A nanobody against a Cucujiformia U2A'/phosphoprotein 32 family A domain

The binder covers the amino-terminal end of its target, the U2A'/phosphoprotein 32 family A C-terminal domain-containing protein of Cucujiformia. This surface comprises a short strand, a short helix and neighboring loops. All structures and outcomes described here are predictions from a structural model, plausible but untested by experiment.

Target sequence: MFFFCFSINKINSLADFQYCKRLEELYIRQNDIRDLNEVVYLQNLSNLKNLWLGENPCSNTEGYRRAVLKALPQLQKLDNIAVTQEELRDAQRNGR

Starting nanobody sequence: EVQLVESGGGLVQAGGSLRLSCVASGIGANLDAMAWYRQPPGNERDWVATIVRSLTMYADSVKGRFTVSRDNAKNTLYLQMNSLEPEDTATYYCWDDDTDIWGQGTLVTVSS

Predicted starting complex, target first:
């Protein structure tokens, strides 16, 4: 069962996506998510494997990829780039 | 147990409009996240629109023509379909994310 949604819009919060319990892929590129801490809303989505969050204001944050992978270790792909075991280990040690 | 029943399908000419309804019933239904899908004849089931709390999202092929909405008092999900095209011909299904339950579908046929 694949449920995903994406849109090039002015979405400014990830809070509503926490209710998409079966979500596997979220494509939300080119929106208006300003606070990188918004990804915490996605942490209980255990089926979430693919996230495209690039071209949001939060993606310009120093250490962006590391911070996202620290919060969402279930991801297999972030911004269309596969997540490696080395990245995950590094994010848990150094991704503040 | 949640049950979903779609209605409102039928035969309509191109350029016309239809409103589909999906009535949810059952004990313990948490209908925060629901969606419409459609299955054109001989094809796979395609995503159409999703509503999650206040957020609505649409497939590119229906943006600007279809509107998803919900009446929480009636536990009813709606799909208003305007400017219908023959390519919109399909069986339309509603789906509830929490329960992973599908309705039985309602057929929409758009004639040229």
């Amino acid at each position: 069962m694949f449920f995903f949604c994406f849109s090039i819009n002015k979405i400014n919060s990830l809070a509503d996506f926490q209710y998409c319990k079966r979500l596997e892929e979220l494509y939300i590129r080119q929106n208006d998510i300003r606070d990188l801490n918004e990804v915490v809303y996605l942490q209980n989505l255990s089926n979430l494997k693919n996230l495209w969050l690039g071209e949001n204001p939060c993606s310009n944050t120093e250490g962006y990829r590391r911070a996202v992978l620290k919060a969402l270790p279930q991801l297999q792909k972030l911004d269309n780039i596969a997540v490696t075991q080395e990245e995950l280990r590094d994010a848990q040690r150094n991704g503040r | 147990e949640v049950q979903l029943v779609e209605s409102g399908g039928g035969l309509v000419q191109a350029g016309g409009s239809l409103r589909l309804s999906c009535v949810a019933s059952g004990i313990g239904a948490n209908l925060d996240a629901m969606a419409w899908y459609r299955q054109p004849p001989g094809n796979e089931r395609d995503w159409v629109a999703t509503i999650v709390r206040s957020l609505t999202m649409y497939a590119d092929s229906v943006k600007g023509r279809f509107t998803v909405s919900r009446d929480n008092a009636k536990n009813t999900l709606y799909l208003q379909m305007n400017s219908l095209e023959p390519e919109d011909t399909a069986t339309y299904y509603c789906w509830d994310d929490d329960t992973d339950i599908w309705g039985q579908g309602t057929l929409v046929t758009v004639s040229s």

Numbering is sequential along each chain, not by an antibody scheme. Among the residues discussed, those below 28 belong to the target and the rest to the binder. Each variant is built on and compared with the parent, the best design up to that point.

The first variant changes Asp97 to Phe and Asp100 to Asn, both in CDR3. Asp97 lies against the target's Cys20, Lys21 and Arg22, hydrogen bonding to the backbone of the latter two, while Asp100 touches Met1 and Arg22. The variant is predicted to bind more loosely than the parent. It has no reliable placement, perhaps because phenylalanine cannot make the aspartate's side-chain hydrogen bonds.

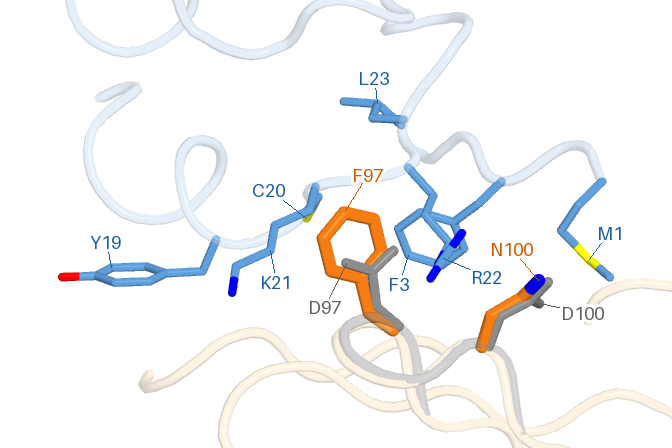
Asp97 to Phe and Asp100 to Asn, laid onto the parent's pose near the target's Met1, Lys21 and Arg22, with old side chains gray, new ones orange and target residues blue. The close-ups each come from a single predicted structure, whose polar contacts are dashed; the text counts only contacts that most of the models share.

The next variant combines Ser54 to Thr, Met57 to Glu and Asp97 to Leu. In CDR2, Ser54 hydrogen bonds to the target's Asp16, and Met57 rests against Cys5 and Phe17. Modelled binding drops sharply, and no dependable pose emerges. Leucine gives up polar contacts and glutamate brings charge to a nonpolar patch; either could be costly.

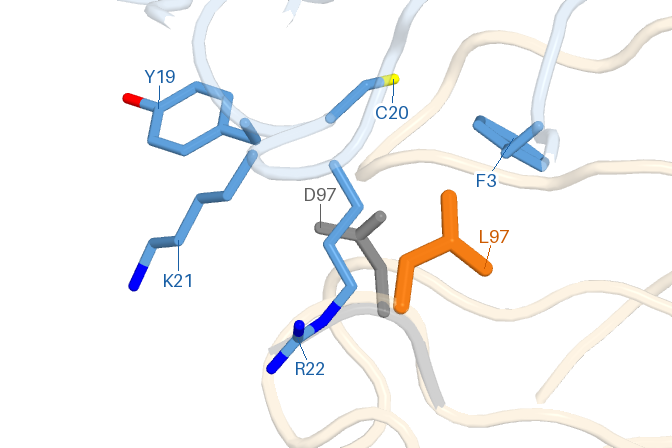
Asp97 to Leu, laid onto the parent's pose beside the target's Cys20, Lys21 and Arg22.

Another changes Gly28 to Ser, Ser54 to Lys and Asp100 to Asn. Gly28, in CDR1, has no lasting contact, whereas the other two meet the target's Asp16 and its Met1 and Arg22, respectively. Calculations indicate that the set is about neutral toward complex formation, and the parent stays. Neither Ser28 nor Lys54 engages the target steadily, and Asn100 keeps only Arg22, so the lost contacts seem dispensable here.

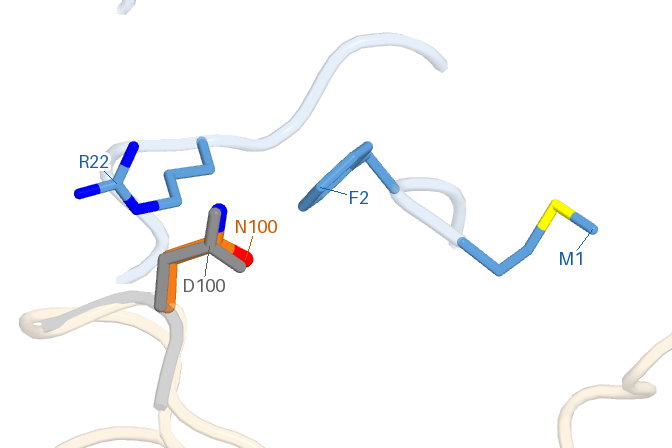
Asp100 to Asn near the target's Met1, Phe2 and Arg22.

Asp32 to Leu, Leu55 to Tyr and Asp97 to Lys come next. Asp32 touches the target's Tyr19, and Leu55 sits against Ile11, Asp16 and Phe17. Engineered into the parent, these substitutions are predicted to loosen binding greatly. The pose is uncertain, but Lys97 may be repelled by Lys21 and Arg22, and tyrosine may be too large for the leucine's site.

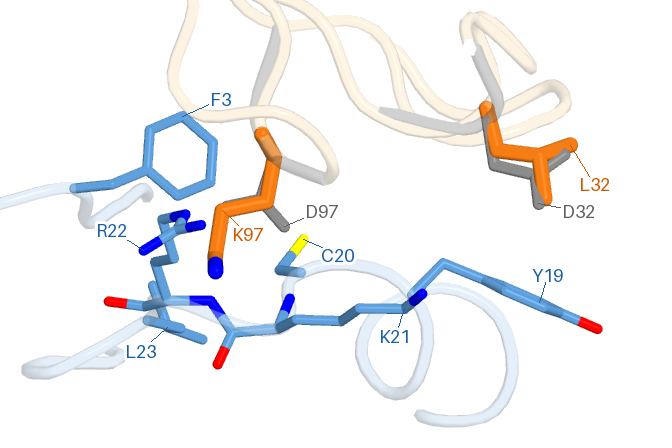
Asp97 to Lys and Asp32 to Leu, laid onto the parent's pose near the target's Tyr19, Lys21 and Arg22.

Asn30 to Ser is then paired with Asp97 to Phe. Asn30 only grazes the target's Lys21, beside the backbone that Asp97 holds. In short, the prediction is much worse. Again the binder finds no settled position, suggesting that this parent depends on the hydrogen bonds of Asp97.

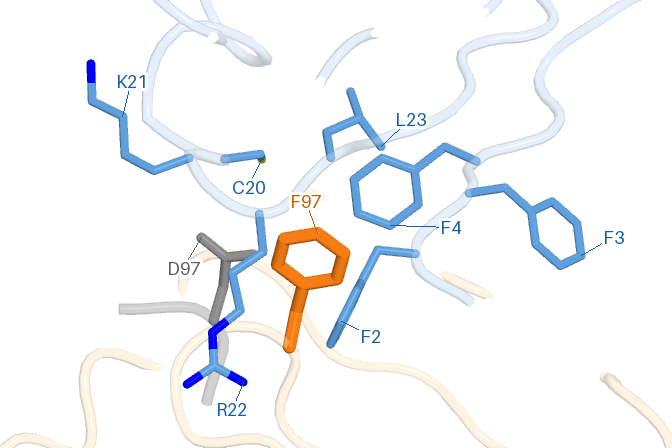
Asp97 to Phe with the target's Phe2, Phe4, Cys20 and Arg22.

A further variant carries Thr50 to Ile, Asp98 to Ser and Asp100 to Ser. Thr50 touches the target's Phe3, Asp98 forms a salt bridge with Lys21 and a backbone hydrogen bond to Arg22, and Asp100 also meets Arg22. Computed binding is far looser than the parent's. No trustworthy pose results; removing two negative charges from beside a basic loop is one plausible cause.

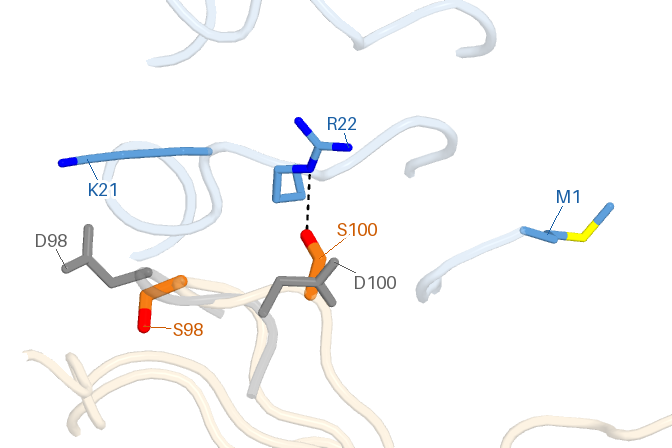
Asp100 to Ser and Asp98 to Ser near the target's Met1, Lys21 and Arg22.

Thr50 to Ile and Asp98 to Ser return, now with Asp97 to Glu, altering the same contacts with the target's Phe3 and basic loop. Binding falls in the model, which cannot place the variant with confidence. Glutamate keeps the charge but may overreach the backbone, and serine cannot form a salt bridge.

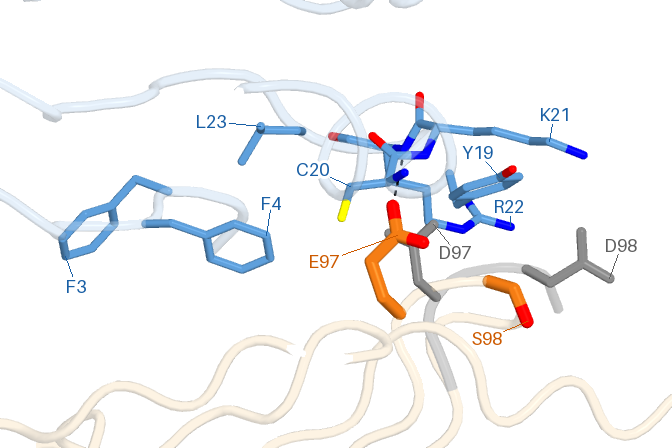
Asp97 to Glu and Asp98 to Ser near the target's Cys20, Lys21 and Arg22.

The following variant joins Thr56 to His, Met57 to Gln and Asp100 to Asn. Thr56 has no regular partner, Met57 touches the target's Cys5 and Phe17, and Asp100 touches Met1 and Arg22. Calculations indicate that the combination favors complex formation, and it becomes the parent. Gln57 lies along Phe4, Cys5 and Phe6 and hydrogen bonds to the Cys5 backbone, while His56 brushes Phe6 and Asn100 retains Arg22. Asp98 settles against Lys21, and Leu55 leaves Ile11. The new hydrogen bond, which suits an exposed strand edge, may contribute, though it is not tested alone.

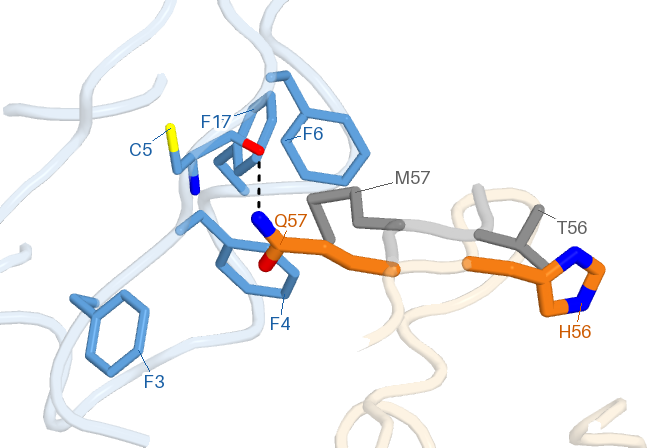
Met57 to Gln and Thr56 to His beside the target's Phe4, Cys5 and Phe6.

Ser54 to Arg, Gln57 to Glu and Asp97 to Leu follow, replacing residues that hydrogen bond to the target's Asp16, Cys5 and Lys21–Arg22 backbone, respectively. Built into the parent, they are expected to weaken binding severely. The placement is unreliable, possibly because several polar anchors change at once; unlike glutamine, charged glutamate has no side-chain hydrogen to donate.

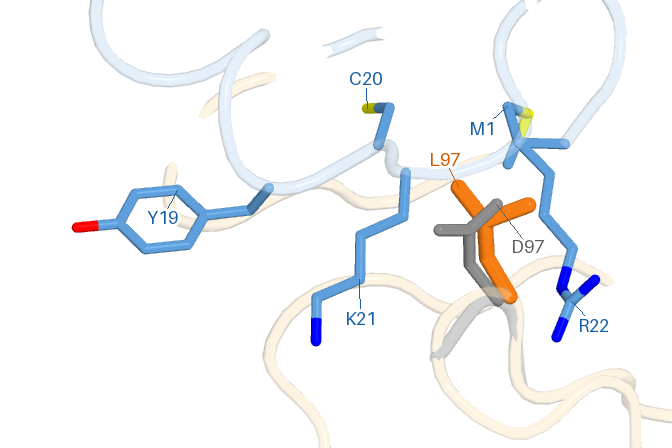
Asp97 to Leu, laid onto the parent's pose near the target's Cys20, Lys21 and Arg22.

Next come Asn30 to Ser, Gln57 to Ser and Asp97 to Phe. Asn30 now has no steady contact, Gln57 follows the target's strand, and Asp97 still holds the basic loop. In a word, the predicted result is better, and this variant becomes the parent.

The pose shifts. Phe97 nestles among the target's Phe2, Phe4, Cys20, Arg22 and Leu23, while Ser57 keeps the Cys5 hydrogen bond and touches Phe6; Ser30 stays free. Ala33 gains Phe4, framework Trp47 gains Cys5, and Thr50 gains Phe6. Asp32 and Arg53 release Tyr19, and Val52 releases Cys20. The earlier variant with Ser30 and Phe97 differs only at positions 56, 57 and 100, so burying the ring in this largely nonpolar pocket appears to pay only with suitable residues elsewhere.

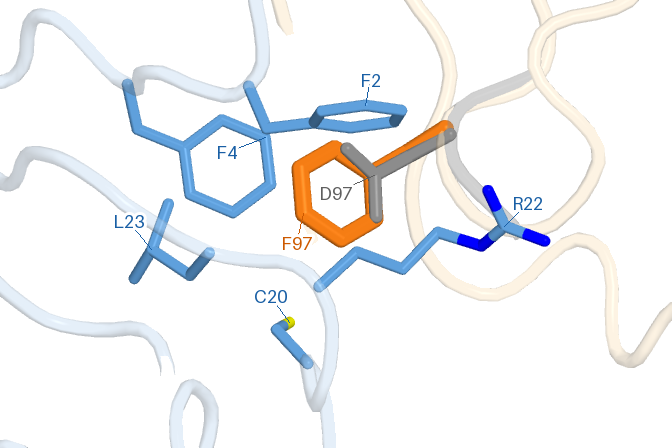
Asp97 to Phe, with the old binder laid onto the new pose, among the target's Phe2, Phe4, Cys20, Arg22 and Leu23.

The next set is Arg53 to Ser, Ser57 to Gln and Trp95 to Phe. Arg53 rests against the target's Asp16, Ser57 bonds to Cys5, and Trp95 touches Phe2. This variant is expected to bind much more weakly than the parent, and its pose is unresolved. Glutamine served in the earlier arrangement but may be too long for this one, and the other two substitutions shrink contacting side chains.

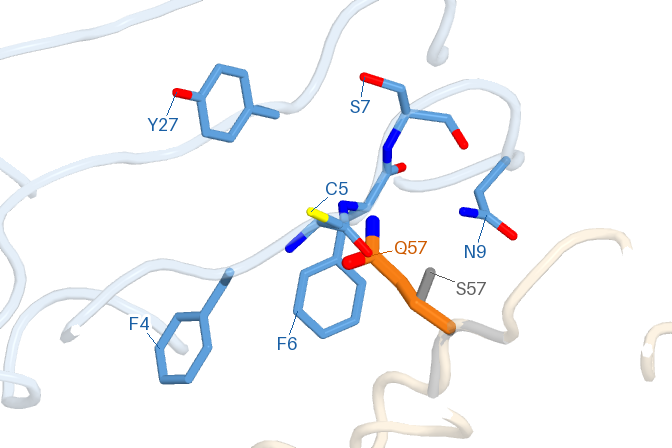
Ser57 to Gln, laid onto the parent's pose near the target's Phe4, Cys5 and Phe6.

Arg53 to Thr, Leu55 to Ile and Ser57 to Tyr are tried together. Between the arginine at the target's Asp16 and the serine at Cys5, Leu55 contacts Phe6, Ile11, Asp16 and Phe17. Predicted binding declines steeply, with no credible pose. Tyrosine may crowd the strand, although the other changes could suffice.

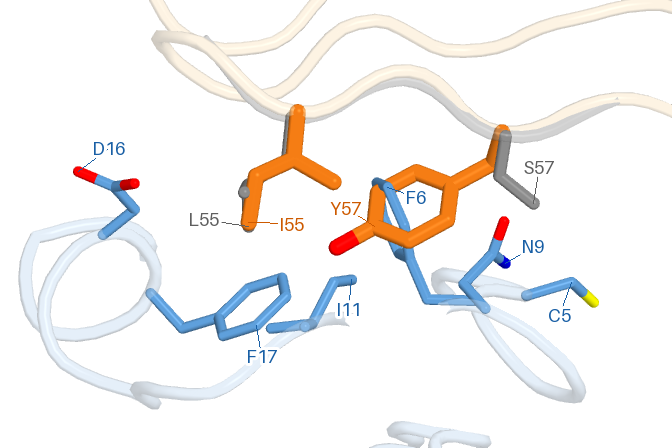
Ser57 to Tyr and Leu55 to Ile, laid onto the parent's pose near the target's Cys5, Phe6, Ile11 and Phe17.

Another variant has Arg53 to Leu, Phe97 to Met and Asp98 to Tyr. The old residues touch the target's Asp16, fill the pocket by Phe2 and Phe4, and make a backbone hydrogen bond to Arg22, respectively. Calculations indicate that the changes strongly disfavor complex formation. Without a firm pose the cause is uncertain, but flexible methionine may fill an aromatic pocket poorly, and leucine offers Asp16 no charge.

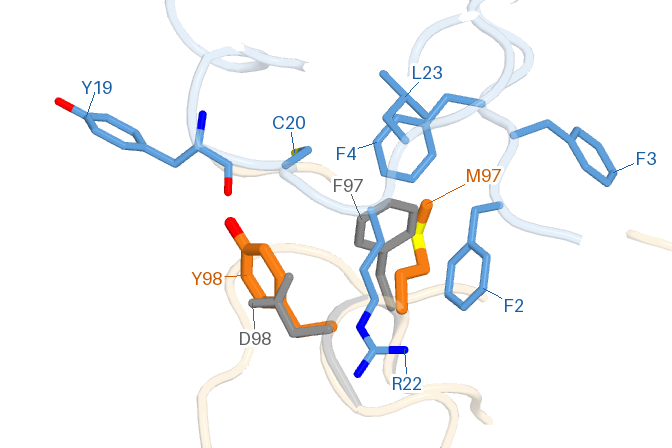
Phe97 to Met and Asp98 to Tyr, laid onto the parent's pose near the target's Phe2, Phe4 and Arg22.

Val52 to Trp, Ser57 to Trp and Phe97 to Ile follow. Val52 sits among the target's Phe4, Phe6 and Phe17, with Ser57 at the strand and Phe97 in its pocket. Introduced into the parent, the substitutions are predicted to loosen binding greatly. No convincing pose is found, probably because two bulky rings replace small, closely fitted side chains while the pocket loses its own ring.

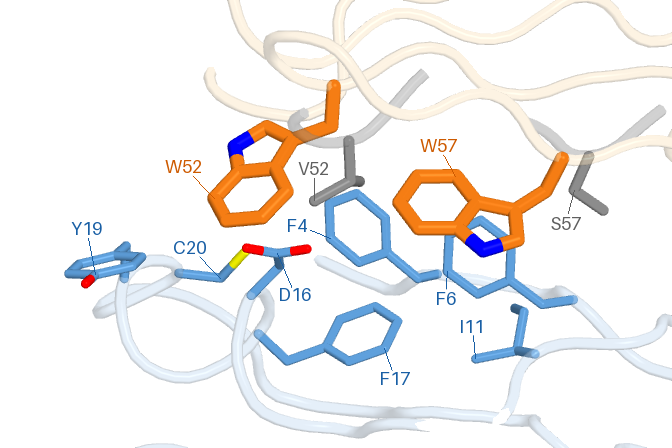
Val52 to Trp and Ser57 to Trp with the target's Phe4, Phe6 and Phe17.

Ser54 to Lys is then combined with Asn100 to Asp. Ser54 is now only just in reach of the target's Asp16, and Asn100 touches Phe2. Put briefly, the prediction is better, and the pair is carried forward. Lys54 forms a salt bridge with Asp16, while Asp100 keeps the Phe2 contact. Lysine found no partner in the starting design, so the shifted pose may be what makes this pairing possible.

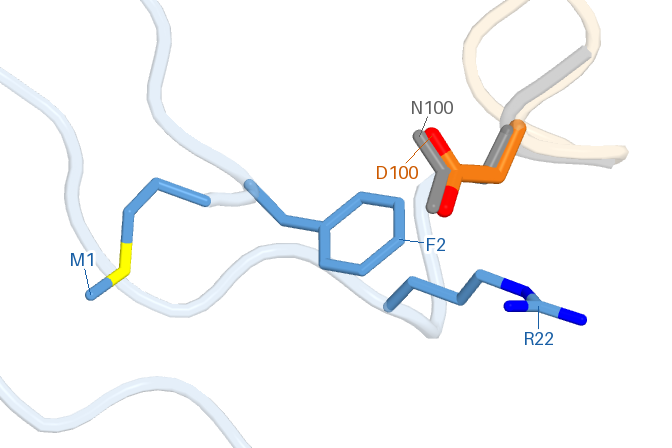
Asn100 to Asp near the target's Met1, Phe2 and Arg22.

The next variant changes Val52 to Leu, Phe97 to Ser and Asp98 to Asn, at the target's phenylalanine cluster, its pocket and Arg22, respectively. Predicted binding is far looser than the parent's. Leu52 additionally reaches Asp16 and Cys20, but Ser97 only skims the pocket and Asn98 loses the backbone hydrogen bond. Scattered contacts appear elsewhere, while the Lys54 salt bridge and the Ala33 contact with Phe4 vanish. These gains apparently cannot offset an emptied pocket and lost polar bonds.

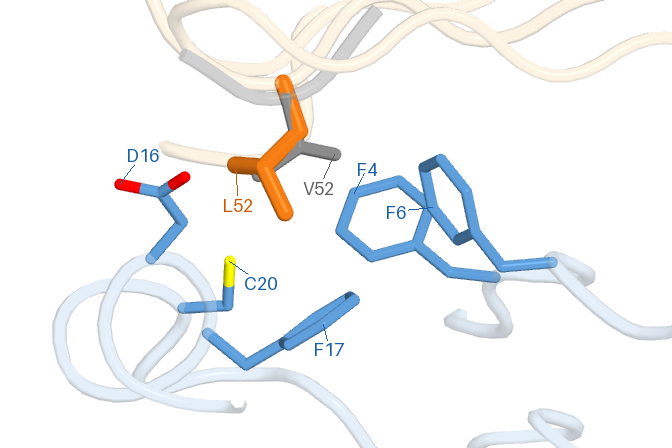
Val52 to Leu among the target's Phe4, Phe6, Asp16, Phe17 and Cys20.

Arg53 to Thr and Leu55 to Ile are next made without other changes. Arg53 now forms a salt bridge with the target's Asp16, and Leu55 spans Phe6, Ile11, Asp16 and Phe17. Modelled binding drops sharply. Thr53 offers Asp16 only a hydrogen bond, and Ile55 keeps just the phenylalanines, although Val52 gains Asp16. Lost charge pairing, the shorter reach of a β-branched side chain, or both may be responsible.

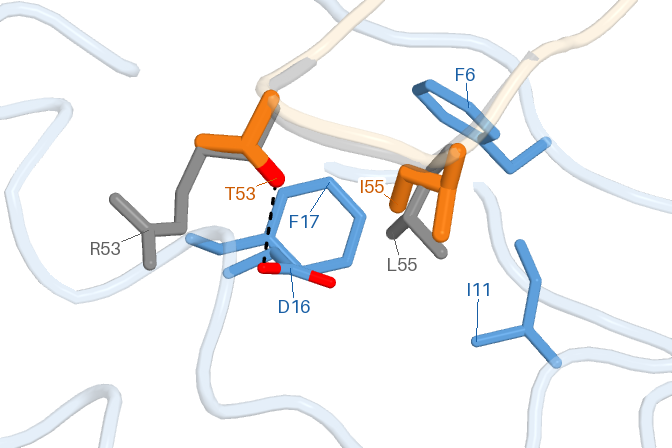
Leu55 to Ile and Arg53 to Thr near the target's Phe6, Ile11, Asp16 and Phe17.

Ala33 to Gln, Thr50 to Ser and Thr99 to Asn form another variant. Ala33 touches the target's Phe4, Thr50 touches Phe4 and Phe6, and Thr99 has no consistent contact. Calculations indicate that the set favors complex formation, making it the new parent. Gln33 extends to Cys20 while retaining Phe4, Ser50 keeps both phenylalanines, and Asn99 stays free. Val52 gains Asp16 and Arg53 gains Tyr19, suggesting a closer fit along the helix that no single substitution can claim.

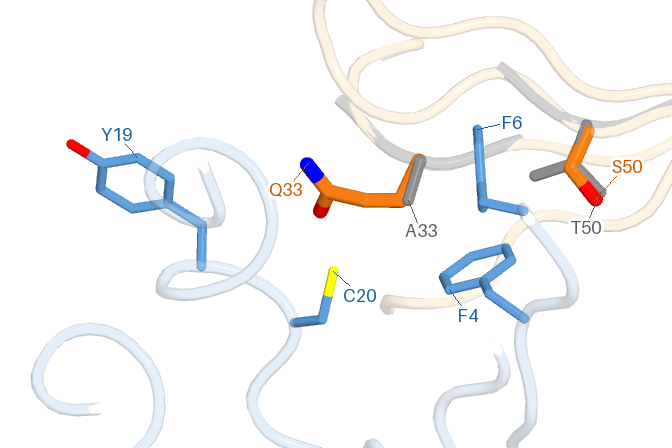
Thr50 to Ser and Ala33 to Gln beside the target's Phe4, Phe6, Tyr19 and Cys20.

Gly28 to Ser is then paired with Asp100 to Asn. Gly28 remains out of steady contact, and Asp100 touches the target's Phe2. Engineered into the parent, the pair is predicted to preserve binding, and it is not adopted. The contacts are unchanged. Charge at position 100 seems to matter little, which points to Lys54 as the likelier source of their earlier joint gain.

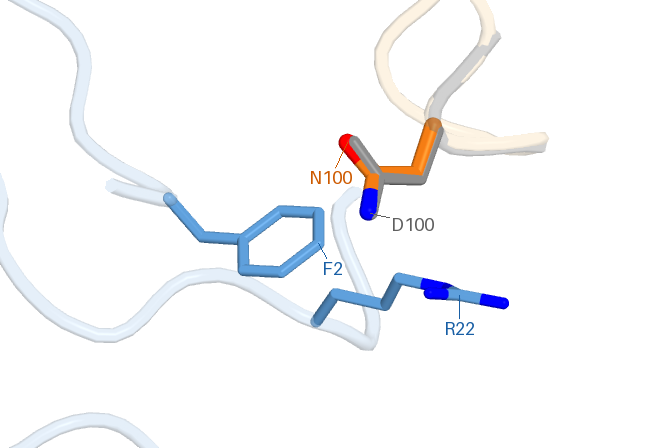
Asp100 to Asn near the target's Phe2 and Arg22.

The best design overall is the variant that introduced Gln33, Ser50 and Asn99, and it inherits Ser30, Lys54, His56, Ser57 and Phe97. It is predicted to bind far better than the starting nanobody, through a confidently modelled interface.

Final sequence: EVQLVESGGGLVQAGGSLRLSCVASGIGASLDQMAWYRQPPGNERDWVASIVRKLHSYADSVKGRFTVSRDNAKNTLYLQMNSLEPEDTATYYCWDFDNDIWGQGTLVTVSS

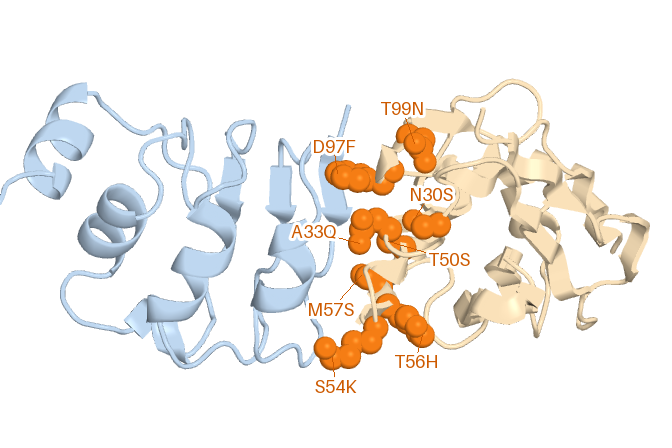
The final complex, with the target pale blue, the binder pale orange and side chains that differ from the start as orange spheres.

The predictions favor a binder that covers the target's phenylalanines and adds polar partners around them. In the final pose, position 97 wants an aromatic ring among the target's Phe2, Phe4, Cys20, Arg22 and Leu23, with Trp95 beside Phe2. Compact Ser50 and Val52 suit Phe4 and Phe6, Leu55 reaches Ile11 and Phe17, and Gln33 spans Phe4 and Cys20. The target's Asp16 favors long, positive side chains at 53 and 54. Its backbone takes hydrogen bonds from a small polar residue at 57, at Cys5, and from the main chain of Asp98, at Arg22. Positions 28 and 100 tolerate the conservative changes tried in this pose.

The predictions argue against bulky rings at 52 and 57, smaller or nonaromatic replacements for Phe97, loss of Arg53 and isoleucine at 55, although each was tested only alongside other substitutions. These preferences depend on the pose: Phe97 and Lys54 appear in improved designs only after their surroundings have changed.